The target is an HD domain-containing protein from Lentibacter: MSDCPYEAALLTHWVGASDSAADSAHDLAHIRRVWANCQHIAKGENAPVDLDLLHAAAIFHDLVNLPKDAPNRAEASRLSAEAAAPLARACGFPEAKIPALKHAITAHSFSANMHPKTLEAKILQDADRLDALGAIGLARMLMVSGALARPLYDSTDPLAQNRDPDDTAFVLDHFQTKLFTLADTMQTVTARQIAEERTQYMRSFLTRLQSEIPES

The starting binder is a nanobody: EVQLVESGGGVVQPGGSLRLSCAASGFTFRLNTMYWYRQAAGIERELIASITKDGKTYYVDSVKGRFTISRDNSENTMYLQMNSLRAEDTGLYYCASEYDSPFNRYEDPLVYWGQGTLVTVSS

Predicted structure:
């Protein structure tokens, strides 16, 4: 796809926020993977999907990021939906579909506690969560762990089999505390199947990693 | 399985008090930031108070000085003491639990929600 009007609008929006140029390149890769996941899920579902709405939603779903200590951080997806509306209008997105676009963007986050009511909203939520799983999810998790400078594992219980997992202490605990719970959150059959496959890949990594750890 | 169960809602006159509880199971409570949200009829849900795993608290201005959030990690329970209740405090009160992970800066936080408990302030 040589020119996407939503992606072009996003890039123009990011240029106006000059201090995020390097982060925009990484954010763009994520956004393109989410859109690719959306298309995969839509193709596997046996129902009509508004692909233009889904495309705009995927491109604009992360417009607003809030600091961890902000009192309104749970509103980030709603604020992204509000910011997305004028950008979509500028691309010629139909006014009659703006409420459904805003619903899909708002509902994509765990924090919103808004049930996705449309197939497009379910697909976007699933597509975004899939990016935390599989080879991509593993790579992202390990890159973040390097920035956090935490021990990789507890040498006495590397996979947290006999203790409460705590990813503030050990990086590998993040598999137990979050990543292995995500497949059960999928709203579509297609995404659940993909998530289960990606989860199995990550479990196979952990099995191999454990075999390389000396017995104590 | 993860469960958050709110209790303590009811009918109270203006100026009265209620204490809400949120009992948690199925996750490591001490590692979570806990939240109270309120939803009035026809209005979107709003955050009203939170307490971090380290005990730092936040309150929205409309409840500051009247409501007190607290937690008991040994009982896996969060509380909301609500004093000087007003008609506009009427609504469905939800607890929520966010796993307080260093990964949350880079990933959508994992959040669990309760079913809510109804508070009605009427004369």
């Amino acid at each position: 796809m040589s020119d996407c009007p939503y992606e072009a609008a996003l890039l123009t929006h990011w240029v106006g926020a000059s201090d995020s140029a390097a982060d925009s390149a990484h954010d763009l890769a994520h956004i393109r993977r989410v859109w690719a996941n959306c298309q995969h899920i839509a193709k596997g579902e046996n129902a009509p999907v508004d692909l233009d709405l889904l495309h705009a939603a995927a491109i604009f779903h992360d417009l607003v990021n809030l600091p961890k200590d902000a009192p309104n951080r749970a509103e980030a997806s709603r604020l992204s939906a509000e910011a997305a509306a004028p950008l979509a209008r500028a691309c010629g997105f139909p006014e009659a579909k703006i409420p459904a676009l805003k619903h899909a963007i708002t509902a994509h986050s765990f924090s919103a506690n808004m049930h996705p009511k449309t197939l497009e909203a379910k697909i976007l939520q699933d597509a975004d969560r899939l990016d935390a799983l599989g080879a991509i999810g593993l790579a992202r998790m390990l890159m973040v762990s390097g920035a956090l400078a935490r021990p990789l594992y507890d040498s006495t219980d590397p996979l947290a089999q006999n203790r409460d997992p705590d990813d503030t202490a050990f990086v590998l605990d993040h598999f137990q505390t979050k990543l292995f719970t995500l497949a059960d959150t999928m709203q579509t059959v297609t995404a659940r199947q993909i998530a289960e496959e990606r989860t199995q890949y990550m479990r196979s990594f952990l099995t191999r990693l454990q075999s390389e750890i000396p017995e104590s | 399985e993860v469960q958050l169960v709110e209790s303590g809602g009811g009918v109270v006159q203006p100026g009265g008090s209620l204490r809400l509880s949120c009992a948690a199971s199925g996750f490591t409570f001490r590692l979570n930031t806990m939240y109270w949200y309120r939803q009035a009829a026809g209005i979107e849900r709003e955050l009203i108070a939170s307490i971090t795993k380290d005990g730092k608290t936040y309150y929205v201005d409309s409840v500051k000085g009247r409501f007190t959030i607290s937690r008991d990690n040994s009982e896996n329970t969060m509380y909301l003491q609500m004093n000087s209740l007003r008609a506009e405090d009427t609504g469905l009160y939800y607890c929520a639990s966010e796993y307080d992970s260093p990964f949350n800066r880079y990933e959508d936080p994992l959040v669990y929600w309760g079913q809510g408990t109804l508070v009605t302030v009427s004369s």

The target's site combines a charged stretch around Lys68 and Arg73, an aromatic surface at Phe110, and a hydrophobic helical patch of Met141, Val144 and Leu148, bordered by Arg150, Asp167, His174 and Lys178. The nanobody engages it mainly through CDR3, its third binding loop. Residues are numbered sequentially along each chain. All structures and changes in binding described here are computed predictions, not measurements.

## Variant 1

With tryptophan in place of Tyr35, methionine in place of Phe103, aspartate in place of Glu107 and phenylalanine in place of Leu110, the nanobody is a far poorer predicted binder than the start. No reliable pose emerges. Phe103 originally occupies the target's hydrophobic patch and Glu107 pairs with target Lys178, contacts that a flexible side chain and a shorter acid may not sustain.

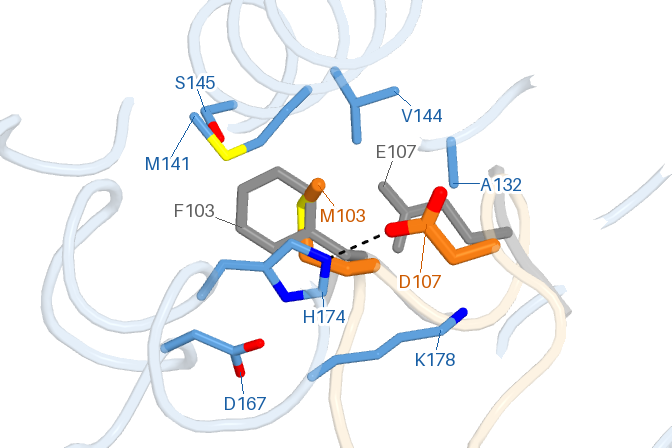
Methionine in place of Phe103 and aspartate in place of Glu107 near target Met141 and Lys178, with old side chains gray, new ones orange and target residues blue. Here and below, any dashes link polar atoms that lie close in one sampled model; the text counts only contacts that most of the models share.

## Variant 2

Histidine in place of Tyr99 and aspartate in place of Pro102 have a positive predicted effect, giving a new running best. His99 retains hydrogen bonding to target Asp167. Where proline merely rests against target Arg150, Asp102 forms a salt bridge. This charge pairing plausibly helps, although the two CDR3 mutations cannot be separated.

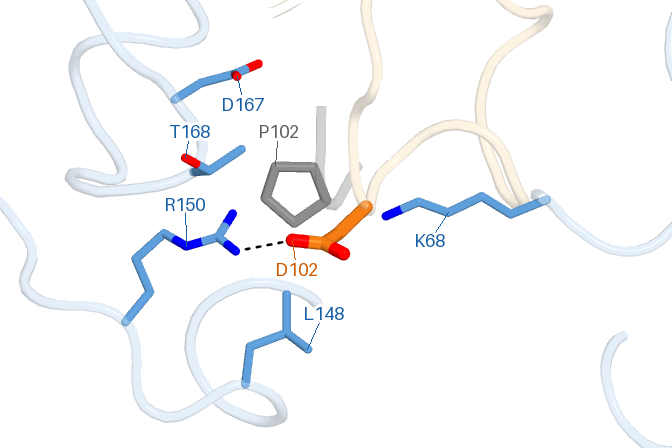
Aspartate in place of Pro102, near target Leu148 and Arg150.

## Variant 3

Valine in place of Tyr58, isoleucine in place of Asp102 and tyrosine in place of both Glu107 and Val111 make a much poorer predicted binder than the running best. The complex cannot be modelled confidently, perhaps because target Arg150 and Lys178 both lose their acidic partners.

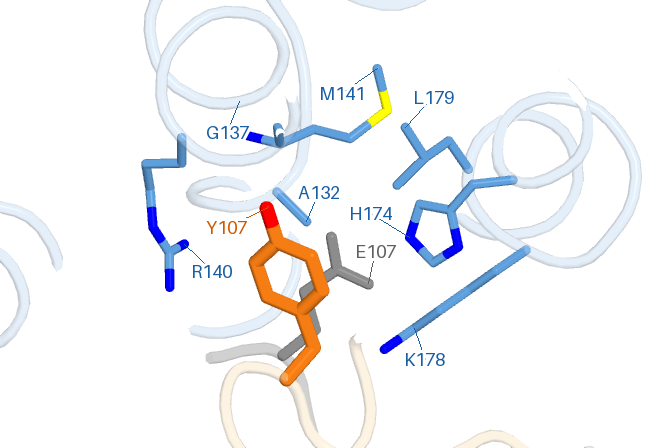
Tyrosine in place of Glu107, near target His174 and Lys178.

## Variant 4

For glutamate in place of Leu31, leucine in place of both Phe103 and Glu107, and glutamine in place of Leu110, the predicted effect is negative. Leu107 lies against target Lys178 but cannot pair with its charge, Leu103 loses target Val144, and Gln110 leaves target Phe110. The nanobody also shifts, breaking the salt bridge from its Glu98 to target Arg73.

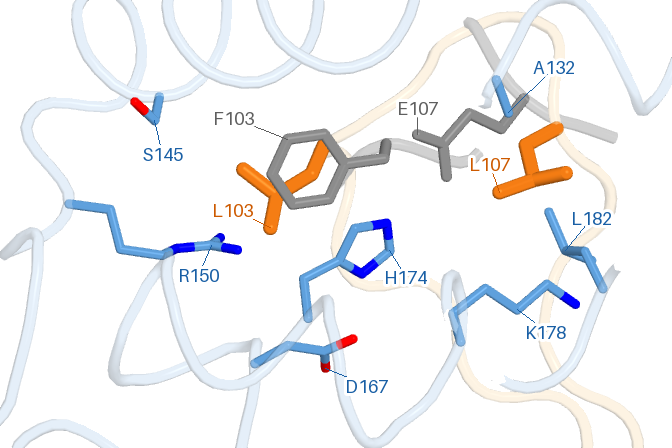
Leucine in place of Phe103 and Glu107, near target His174 and Lys178.

## Variant 5

Here CDR3 carries glutamine in place of Glu98, tyrosine in place of Asp100 and tryptophan in place of both Phe103 and Asn104. The predicted effect is strongly negative, and no dependable pose remains. Possible causes are the removal of salt bridges to target Arg73 and Lys68, and crowding by the large rings.

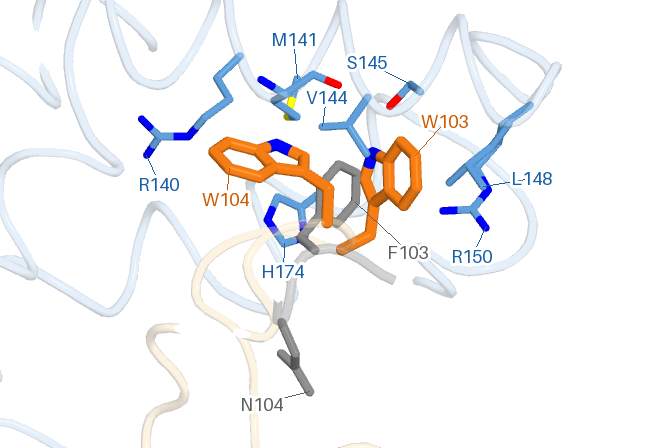
Tryptophan in place of Phe103 and Asn104, overlaid on the earlier pose near target Met141, Val144 and His174.

## Variant 6

Tyrosine in place of Thr28, isoleucine in place of both Thr33 and Thr57, and glutamine in place of Asn104 yield a better predicted binder, and all are carried forward. In CDR1, Thr28 only grazes target Pro165, whereas tyrosine spans target Pro165, Gln176 and Thr177 and hydrogen-bonds to Gln176. Nearby, binder Arg30 gains bonds to the target backbone, while Gln104 settles against target Lys68. Neither isoleucine makes a steady contact, so the longer reach at 28 and 104 seems the likelier explanation.

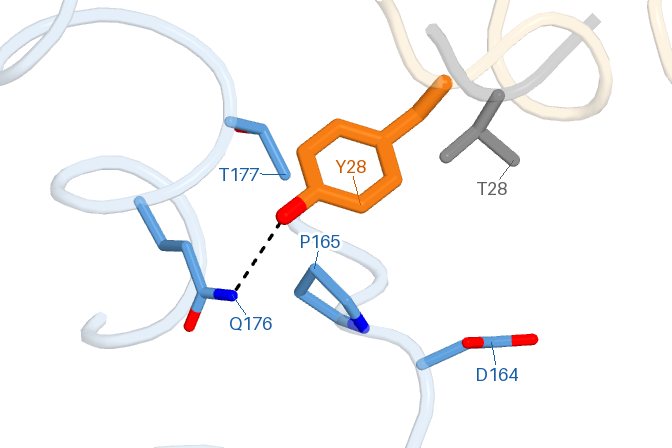
Tyrosine in place of Thr28, near target Pro165, Gln176 and Thr177.

## Variant 7

The predicted effect of histidine in place of Tyr28, glutamine in place of both Ile33 and Glu107, and arginine in place of His99 is strongly negative. His28 gives up most of tyrosine's contact, and Gln107 hydrogen-bonds to target His174 and Lys178 without forming a salt bridge. New bonds from Gln33 to target Arg73 and from Arg99 to target Asp167 apparently do not compensate.

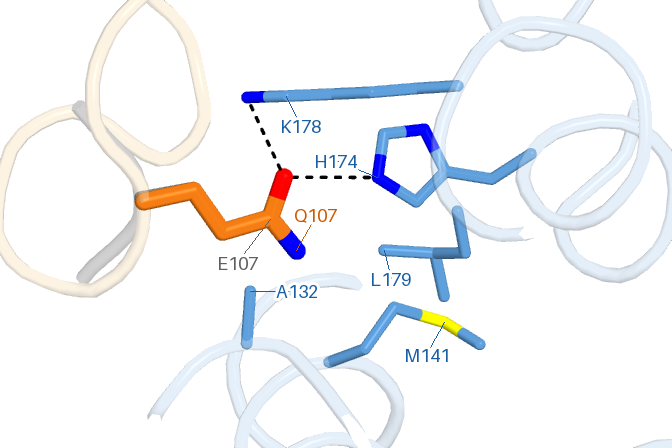
Glutamine in place of Glu107, near target Ala132, His174 and Lys178.

## Variant 8

Tyrosine in place of His99 and aspartate in place of Gln104 give a poorer predicted binder. Their own contacts do not explain this: Tyr99 adds a hydrogen bond to target Thr177, and Asp104 pairs with target Lys68 and Arg73. The cost may lie elsewhere, since binder Asp108 approaches the like charge of target Asp62 and binder Lys53 loses its bridge to target Asp166.

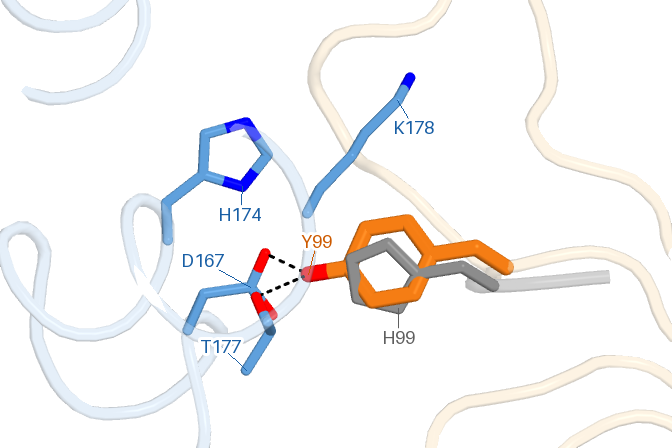
Tyrosine in place of His99, near target Asp167, Thr177 and Lys178.

## Variant 9

This variant has serine in place of Phe29, arginine in place of Lys53, glutamate in place of Arg105 and alanine in place of Val111. The predicted effect is positive, and it becomes the running best. Positions 53 and 105 actually surrender salt bridges to target aspartates, while Ala111 keeps valine's contacts with target Phe110 and Ser111. The benefit may be indirect, as binder Asn32 and Ile33 now engage target Lys68 and Asp69.

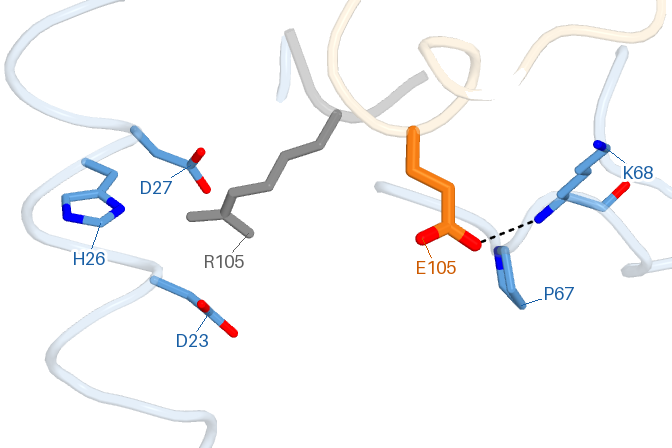
Glutamate in place of Arg105, with target Asp23, Asp27, Pro67 and Lys68.

## Variant 10

Leucine in place of Ser50 and tyrosine in place of His99 produce a far poorer predicted binder, whose placement is uncertain. In the running best, Ser50 in CDR2 hydrogen-bonds to the backbone of target Pro71, and His99 to target Asp167. Leucine cannot replace serine's hydroxyl, and both larger side chains may fit badly.

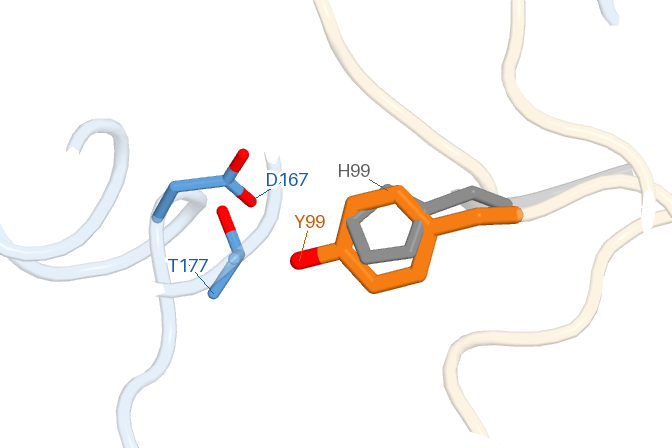
Tyrosine in place of His99, near target Asp167 and Thr177.

## Variant 11

Valine in place of Ser29, aspartate in place of Ser101, glutamate in place of Asp102 and tyrosine in place of Phe103 have a large negative predicted effect. Glu102 still pairs with target Arg150, but Asp101 loses serine's bond to target Asp167 and pairs with target Lys178. Tyr103 leaves target Val144 and hydrogen-bonds to target Arg150 and Asp167. These polar attractions may drive the accompanying shift in pose, which undoes the CDR1 contacts with target Lys68 and Asp69.

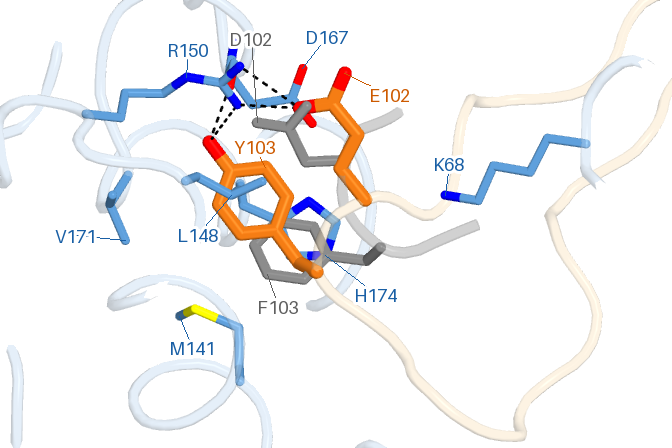
Tyrosine in place of Phe103 and glutamate in place of Asp102, near target Arg150 and Asp167.

## Variant 12

With methionine in place of Phe103 and aspartate in place of Gln104, the design is a much poorer predicted binder. Met103 keeps target Met141 and His174 but loses Val144, while Asp104 bonds to target His174 and Lys178. The new acid may compete with binder Glu107 for those partners, and binder Tyr37 also loses its hydrogen bond to target Glu75.

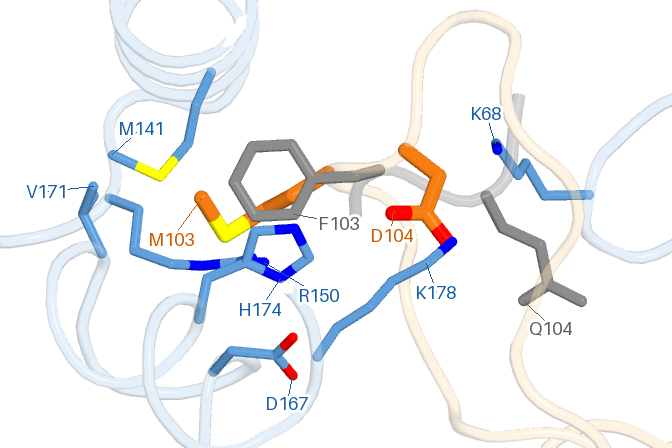
Methionine in place of Phe103 and aspartate in place of Gln104, near target Met141, His174 and Lys178.

## Variant 13

Combining tyrosine in place of Thr52, glutamate in place of His99, methionine in place of Phe103 and phenylalanine in place of Glu105 has a strongly negative predicted effect. Glu99 exchanges target Asp167 for Lys178, as charge repulsion would suggest, and Met103 loses target Met141. Phe105 finds little to rest on, and new hydrogen bonds from Tyr52 to the target backbone appear insufficient.

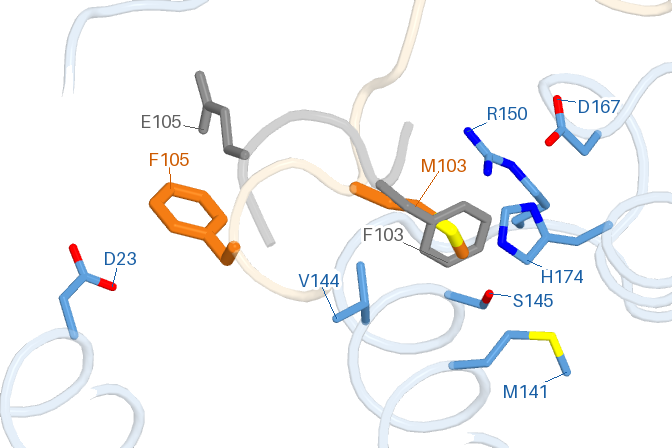
Methionine in place of Phe103 and phenylalanine in place of Glu105, with target Met141, Val144 and His174.

## Variant 14

Alanine in place of Asn32, glutamate in place of Tyr35, asparagine in place of His99 and arginine in place of Ala111 make a far poorer predicted binder. The first three lose hydrogen bonds to target Lys68, Ala74 and Asp167, respectively. These losses probably outweigh the bond that Arg111 adds to the backbone of target Ser111.

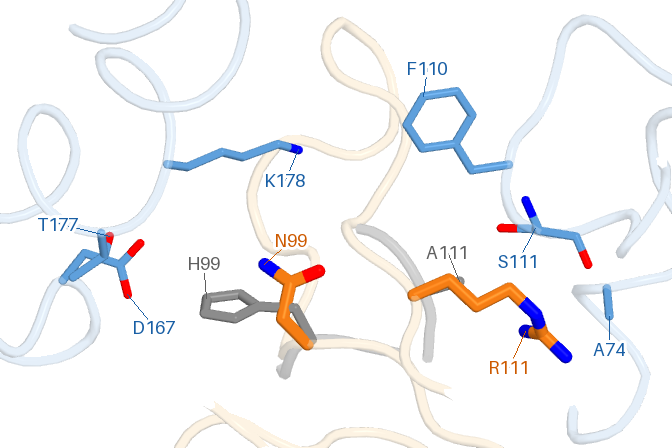
Arginine in place of Ala111 and asparagine in place of His99, with target Phe110, Ser111 and Asp167.

## Variant 15

For leucine in place of Ile33 and glycine in place of Leu110, the predicted effect is strongly negative. Leu33 contacts target Pro71 and Arg73 instead of Asp69. Glycine only brushes target Phe110 and Lys178, against which Leu110 sits closely, so it probably leaves a gap and may loosen CDR3.

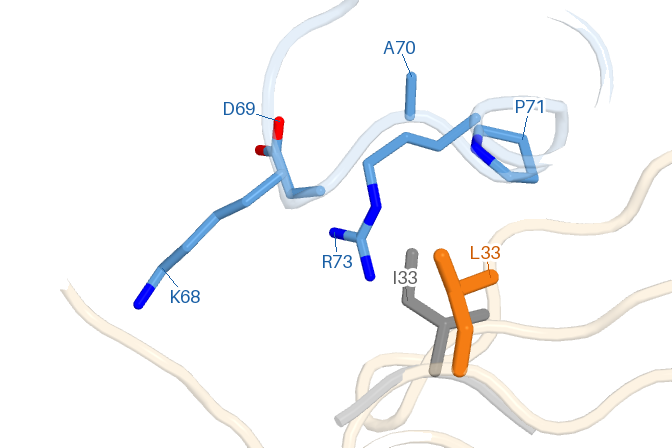
Leucine in place of Ile33, near target Asp69, Pro71 and Arg73.

## The resulting design

The best design overall is variant 9, which also carries the mutations of variants 2 and 6 and is a far better predicted binder than the start, with a confidently modelled interface.

Its sequence is: EVQLVESGGGVVQPGGSLRLSCAASGFYSRLNIMYWYRQAAGIERELIASITRDGKIYYVDSVKGRFTISRDNSENTMYLQMNSLRAEDTGLYYCASEHDSDFQEYEDPLAYWGQGTLVTVSS

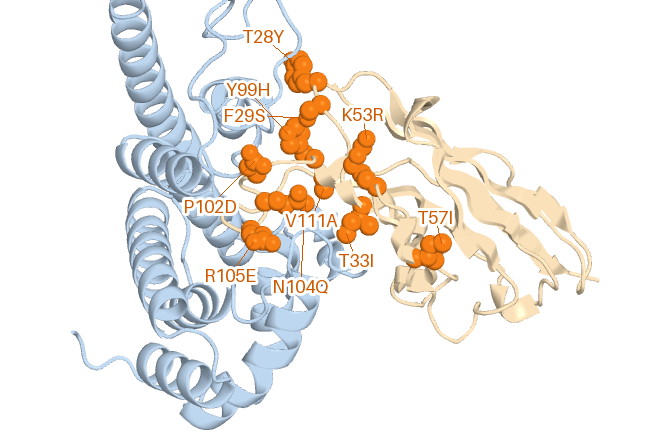
The final complex, with the target pale blue, the binder pale orange and side chains that differ from the start as orange spheres.

Because every variant combines mutations, preferences at single positions are inferences. The predictions favor a CDR3 with hydrophobic anchors: phenylalanine at 103 against target Met141, Val144 and His174, and leucine at 110 against target Phe110 and Lys178. Around these they favor acids facing the target's bases, with binder Glu98, Asp100, Asp102 and Glu107 meeting target Arg73, Lys68, Arg150 and Lys178, respectively. Histidine at 99 and serine at 101 supply hydrogen bonds to target Asp167.

Outside CDR3, the favored binder has tyrosine at 28 over target Pro165 and Thr177, and uses Asn32, Ile33, Tyr35, Tyr37 and Ser50 to hold the target's stretch from Lys68 to Glu75.

The predictions disfavor replacing the binder's Phe103 or Leu110, shortening or neutralizing its Glu107, and adding acids at 99, 101 or 104, even when these form salt bridges. They favor designs that keep the CDR3 anchors seated while the other loops engage the edges of the site.